Client: The target is a bacterial nuclear transport factor 2 family protein.

Target sequence: MTHSLLVPVFAASVLLASCSSTNVAPSPDPRAELLALHEEAMRAHRESSADLLLRADAPDYVSANRGQITQPSLDVRRERFRQYLGTTRFSEYIDVVPPIVRVSDDGSLGWVIVQVRATGVQTTQEGGSKPLAFESAWIELYERREGSWYRIGNVSNFRP

Starting binder: NDLDDMTFDQINQAQKEFLAEELGYSEEELDKIEDNLPYISIKFKMDGFSLEDILEFLREYFGR

In silico complex, binder last:
């Protein structure tokens, strides 16, 4: 007694490649994330940490102030901030008003508008110190890239 | 940028000298604004300005 088995002709694709180019989920709370980045930058000032301050900075960061656009390299920015924060100790570095946080409808862009008061000292070459005090306001611009927020620029207008 | 080659102490001193020599500030008058000079040095250096830019700002803001 012999049985012949028919082989089905239908090929079925069993593997569906889920190559979602959006492996990066939208942020569930982009405003809270931007506020946390601002608070991290505030902490970087209080800790005198240039590395922490620049952690989220984009390599294409652009500043506008006093009628001038600047786009120094990250290496130039890091050295400037190392010198600044390396010679500065803040006793106060606080938000004067709650930061204003805005996010675009699609969550890809954001901006944080701040007003900060600072008090501290700047170290002299002889090891003494000079007082430092200011109040400043600026807009920090953010872009979400590959699931992370990057600082892409600022607009500032300072008062001594 | 010439400020990149200067320490903040040097930039602060250049401001004090300009205020005294060009704008006629006394030591007592300089004492009243001393807290502003380090912030000016920081902002201009961080934003990539020059020493000449600082001195022009001092003339505009502290000028007589």
């Amino acid at each position: 007694m012999t049985h012949s088995l028919l082989v089905p002709v239908f090929a079925a694709s069993v593997l569906l490649a889920s190559c979602s180019s959006t492996n990066v989920a939208p942020s569930p709370d982009p405003r809270a994330e931007l506020l946390a980045l601002h608070e991290e930058a505030m902490r970087a000032h209080r800790e005198s940490s240039a590395d922490l301050l620049l952690r989220a900075d984009a390599p294409d960061y652009v500043s506008a102030n006093r009628g001038q656009i600047t786009q120094p390299s990250l290496d130039v920015r890091r050295e400037r901030f190392r010198q600044y924060l390396g010679t500065t100790r803040f006793s106060e570095y606080i938000d004067v008003v709650p930061p204003i946080v805005r996010v675009s409808d699609d969550g890809s862009l954001g901006w944080v508008i701040v007003q900060v008061r600072a008090t501290g000292v700047q170290t002299t070459q002889e090891g003494g110190s000079k007082p430092l005090a200011f109040e400043s306001a600026w807009i920090e611009l953010y872009e979400r890239r590959e699931g992370s927020w990057y600082r892409i620029g600022n607009v500032s207008n300072f008062r001594p | 940028n010439d400020l990149d080659d200067m320490t903040f102490d040097q930039i602060n001193q250049a401001q004090k000298e300009f205020l005294a020599e060009e704008l006629g500030y006394s030591e007592e008058e300089l004492d009243k604004i001393e807290d502003n000079l380090p912030y000016i040095s920081i902002k201009f250096k961080m934003d990539g300005f020059s020493l000449e830019d600082i001195l022009e700002f001092l003339r505009e803001y502290f000028g007589r």

Consultant: All structures and binding outcomes here are computed, not measured.

Client: What happens with binder replacements N to M at position 12, D to G at 35, N to I at 36 and F to D at 49?

Consultant: That design is predicted to bind far worse than the start. I36 adds packing on target F134, but position 12 loses its hydrogen bond to target Q122, and 49 trades aromatic packing for a salt bridge with target R66. No single replacement can be blamed.

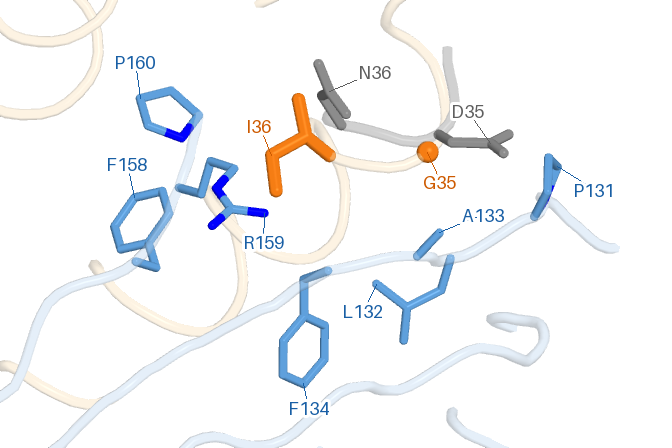
N to I at position 36 and D to G at 35 near target A133, F134 and P160, with old side chains gray, new ones orange and target residues blue. In every panel, a dashed line is a polar contact in that particular model; the description keeps to bonds found in a majority of the models.

Client: And D to L at position 9, D to S at 47, F to Y at 57 and Y to L at 61?

Consultant: It underperforms badly in silico, with no reliable placement. The original residues touch target T124, N65, F158 and P160, so several patches may suffer.

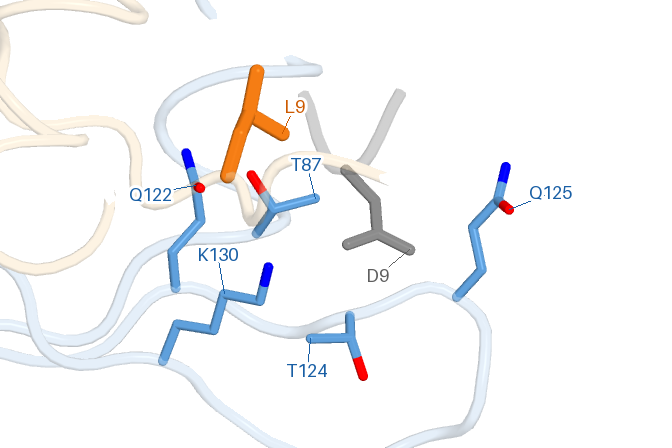
D to L at position 9, overlaid on the earlier pose near target T124 and Q125.

Client: What about D to Q at position 9 with Q to S at 10?

Consultant: The pair is predicted to destabilize the complex greatly, leaving its geometry uncertain. Binder D9 rests against target T124 and Q125 while Q10 only grazes the target, making position 9 the likelier cause.

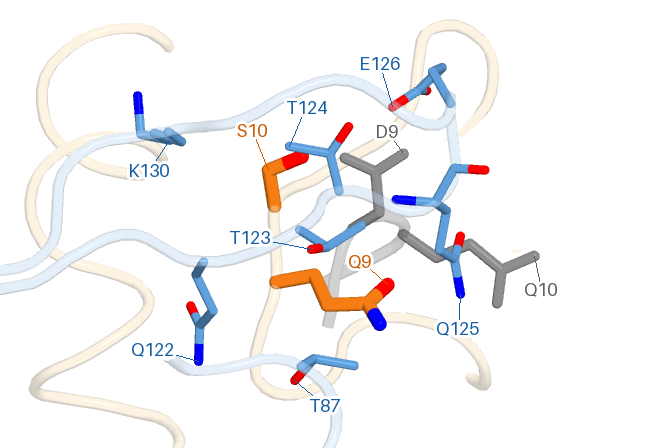
D to Q at position 9 and Q to S at 10 near target T124 and Q125.

Client: E to K at position 34?

Consultant: Predicted binding is worse. The glutamate brushes target K130 and P131, whereas lysine finds no lasting partner, perhaps because K130 repels it.

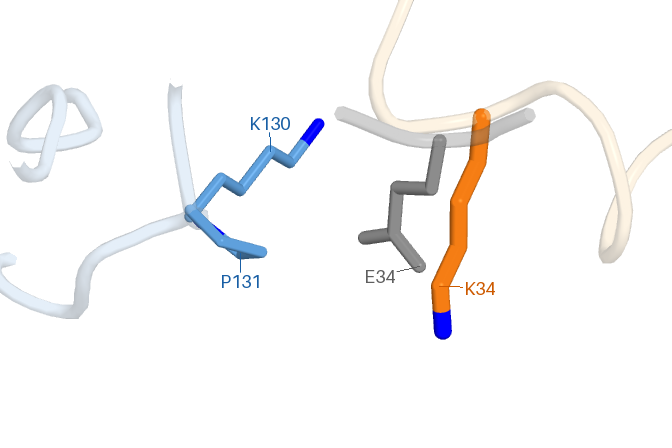
E to K at position 34 beside target K130 and P131.

Client: How do P to W at position 38 and M to D at 46 fare?

Consultant: They underperform severely in silico, and no dependable pose emerges. Tryptophan may crowd target L132, while aspartate puts a charge where methionine lies against target R80, F81 and Y84, a largely aromatic patch.

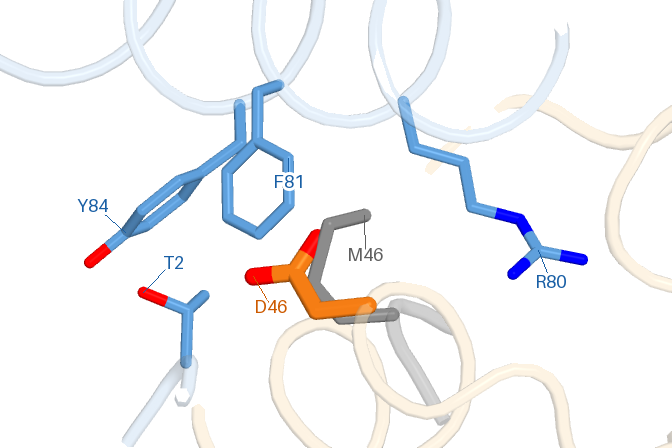
M to D at position 46 near target R80, F81 and Y84.

Client: N to V at position 1 with F to V at 44?

Consultant: This is predicted to bind far worse, with its placement unresolved. Binder N1 hardly reaches the target, but F44 sits against target R66 and F158, so losing that ring probably matters more.

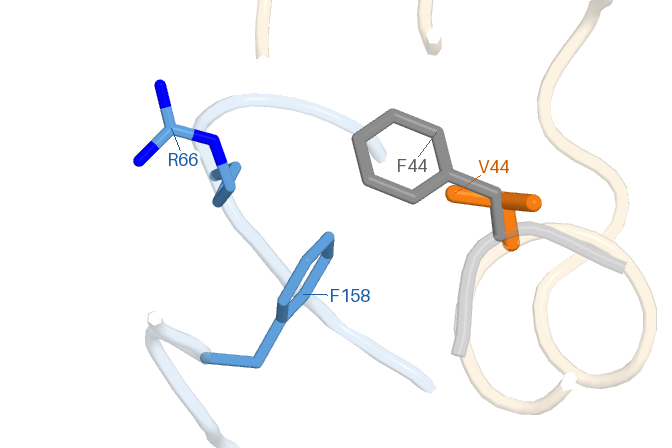
F to V at position 44 beside target R66 and F158.

Client: What about S to T at position 26, D to A at 35, P to T at 38 and K to R at 43?

Consultant: This design outperforms the start in silico and becomes the running best. A35 lies along target P131, L132 and A133. T38 packs more broadly than proline and hydrogen-bonds to the backbone of target P131, while R43 bonds to target S156. T26 stays off the interface. The credit belongs to the group.

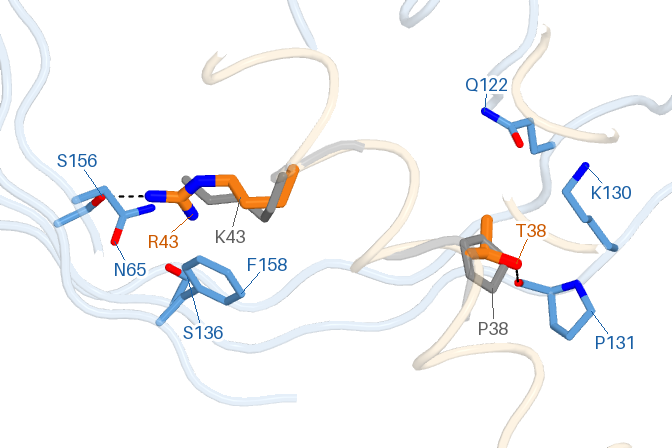
P to T at position 38 and K to R at 43 near target P131, S156 and F158.

Client: Building on that, N to D at position 12?

Consultant: Predicted binding is about the same, so N12 stays. A salt bridge forms with target K130, possibly offset by binder Y39 losing its hydrogen bond to target S136.

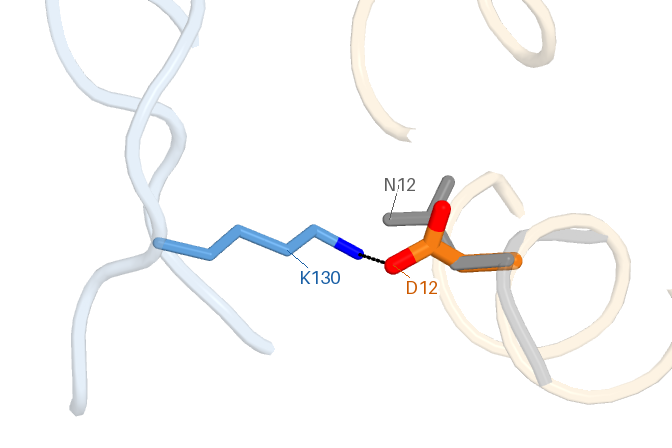
N to D at position 12 beside target K130.

Client: D to A at position 9, E to F at 34, T to S at 38 and R to M at 43?

Consultant: Together they are predicted to destabilize the complex sharply. Position 9 loses its salt bridge to target K130, 38 its broad packing, and 43 its hydrogen bond to target S156.

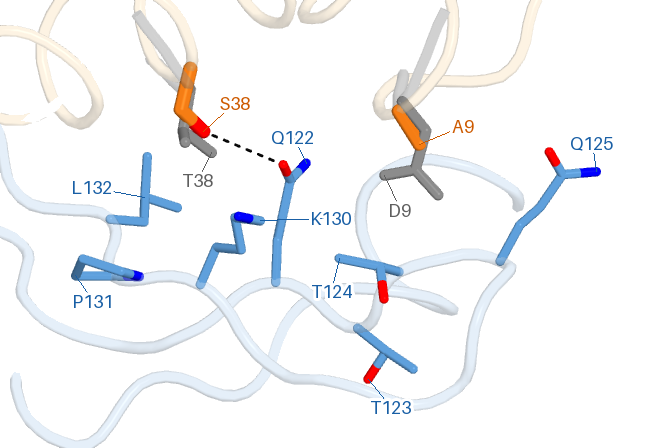
T to S at position 38 and D to A at 9 near target Q122, K130 and P131.

Client: And D to E at position 9 with T to Y at 38?

Consultant: That is predicted to bind far worse than the running best. E9 loses the bridge to target K130 and approaches the like-charged target E126. Y38 gives up threonine's contacts with target P131 and L132.

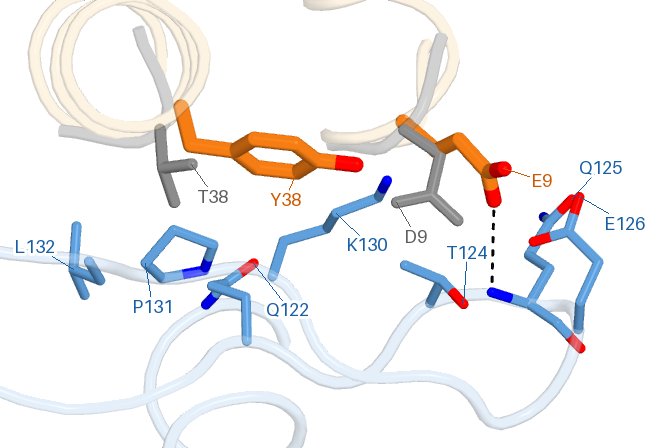
T to Y at position 38 and D to E at 9 near target E126, K130 and P131.

Client: T to L at position 38 alone?

Consultant: It underperforms in silico. Leucine still meets target Q122 and L132, but its side chain cannot hydrogen-bond to the P131 backbone. Threonine's compact shape and hydroxyl seem to suit this strand.

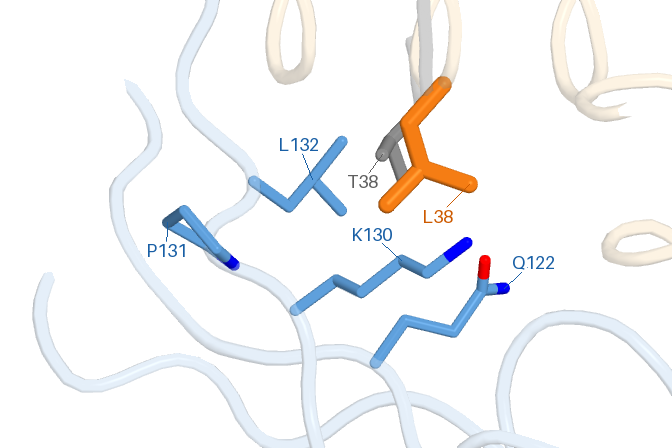
T to L at position 38 among target Q122, K130, P131 and L132.

Client: What does F to L at position 44 do?

Consultant: It is predicted to bind worse. Leucine retains target F158 but loses R66, suggesting that the broad phenyl ring spans them better.

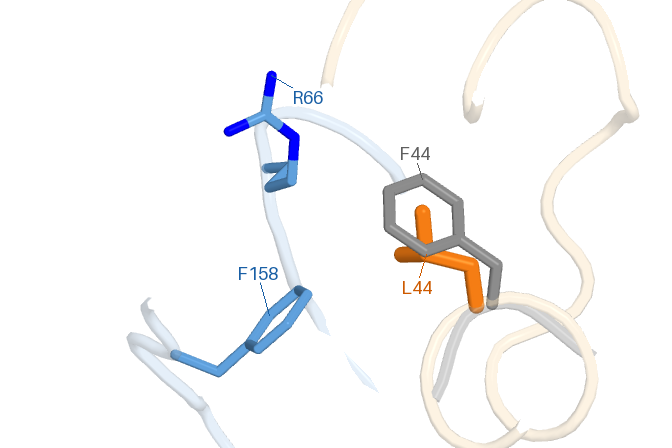
F to L at position 44 beside target R66 and F158.

Client: F to I at position 8, K to L at 45, F to W at 49 and F to Y at 62?

Consultant: The combination is predicted to destabilize the complex. I8 keeps its packing partners, but position 45 loses its hydrogen bond to target Q83, and 62 leaves target P160. Binder D9 also loses its salt bridge, so the cause is unclear.

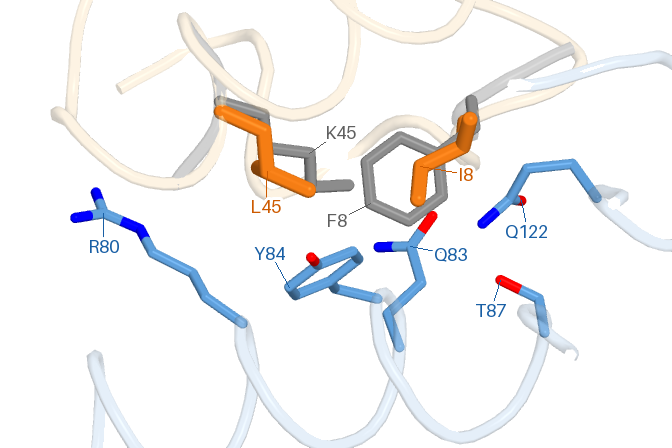
F to I at position 8 and K to L at 45 near target R80, Q83 and Y84.

Client: How about F to L at position 49?

Consultant: It roughly matches the running best in silico and is not kept. Leucine holds target Q68 and releases N65, so the ring appears dispensable.

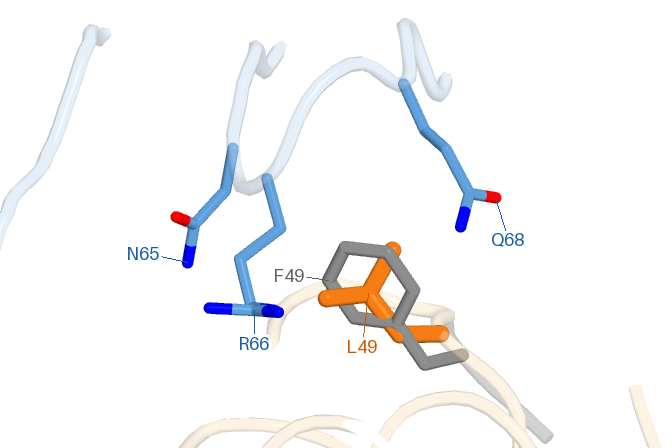
F to L at position 49 near target N65, R66 and Q68.

Client: Y to N at position 39, I to V at 40, F to Y at 44 and K to E at 45?

Consultant: Predicted binding is far worse, without a trustworthy pose. Removing the ring at 39 from target F134 and F158 is a plausible cause, as is reversing the charge beside target Q83.

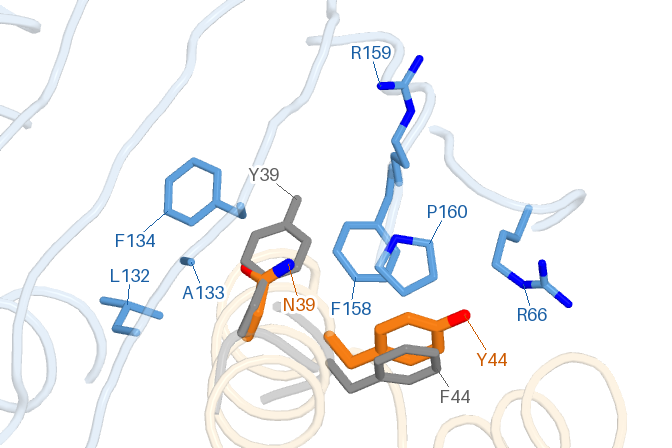
Y to N at position 39 and F to Y at 44 near target R66, F134 and F158.

Client: F to I at position 8, K to R at 45, D to R at 47 and F to S at 62?

Consultant: This design underperforms heavily in silico and cannot be placed reliably. Binder D47 hydrogen-bonds to target N65 and T70, where a long, positive arginine may fit poorly, though the other replacements could contribute.

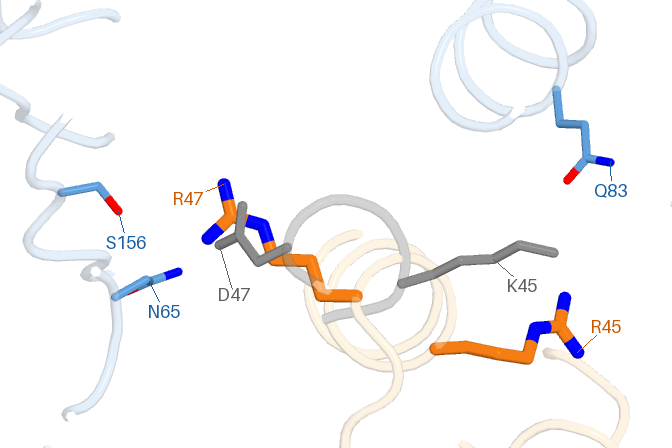
D to R at position 47 and K to R at 45 near target N65, Q83 and S156.

Client: What about M to L at position 46?

Consultant: It is predicted to stabilize the complex and joins the running best. Leucine keeps the packing against target R80, F81 and Y84, and a backbone hydrogen bond to R80 appears, although binder R43 loses its bond to target S156. A less flexible hydrophobic side chain may settle here more readily.

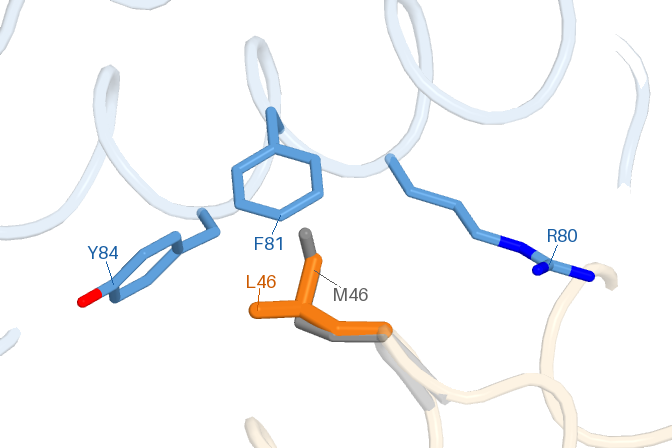
M to L at position 46 against target R80, F81 and Y84.

Client: Y to H at position 61?

Consultant: Predicted binding is essentially unchanged, and Y61 stays. Either ring rests on target P160.

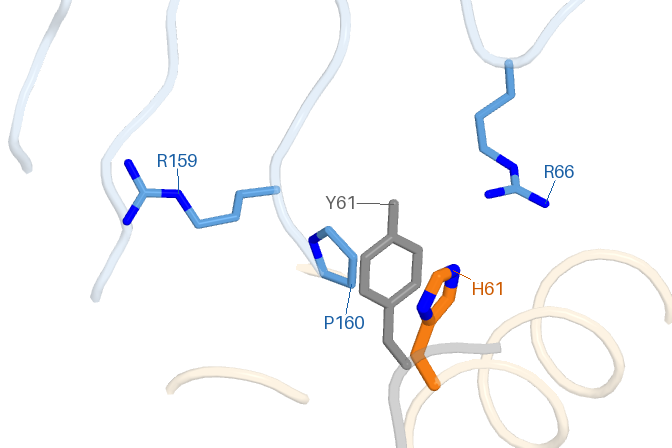
Y to H at position 61 near target R66, R159 and P160.

Client: N to R at position 36 with Y to H at 39?

Consultant: The pair is predicted to bind better and is carried forward. R36 hydrogen-bonds to the backbone of target P160, which asparagine only skims, and H39 preserves the packing on target L132, F134 and F158. Arginine's reach may help, but neither replacement appears alone.

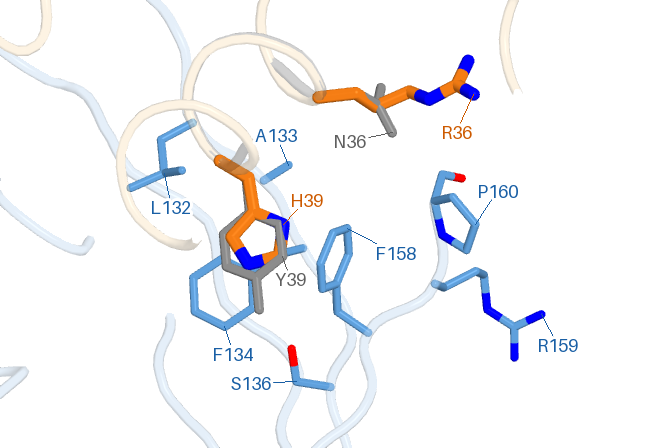
Y to H at position 39 and N to R at 36 near target F134, F158 and P160.

Client: Which design is best overall?

Consultant: That one, which is predicted to bind far better than the start, with a confidently modelled interface. It carries T26, A35, R36, T38, H39, R43 and L46.

Final binder: NDLDDMTFDQINQAQKEFLAEELGYTEEELDKIEARLTHISIRFKLDGFSLEDILEFLREYFGR

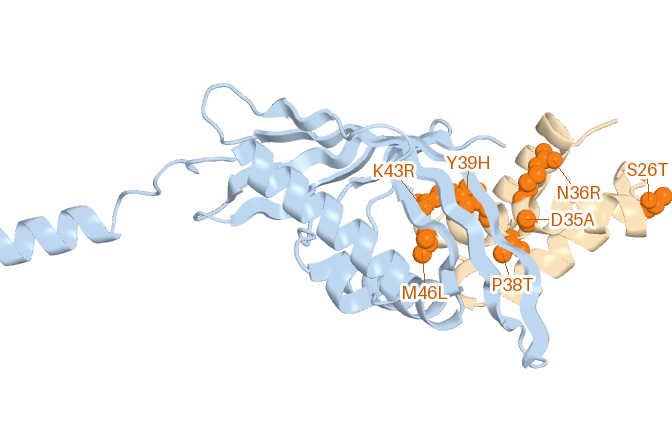
The final complex, with the target pale blue, the binder pale orange and side chains differing from the start as orange spheres.

Client: What does this target want from a binder?

Consultant: The predictions favor an interface carried by the binder's second helix. Single replacements support threonine at 38 for the target's P131 backbone, phenylalanine at 44 across target R66 and F158, and leucine at 46 against target F81 and Y84.

Grouped replacements suggest, less firmly, a small alanine at 35, a ring at 39 and long arginines at 36 and 43. They also favor keeping F8 for packing, D9 near target K130, and K45 and D47 for hydrogen bonds. Positions 12, 49 and 61 tolerate the conservative replacements seen here.

The predictions disfavor lysine at 34, leucine at 38 and smaller aliphatic side chains at 44, and possibly large rings at 38 or a charge at 46. An added salt bridge alone does not ensure better predicted binding.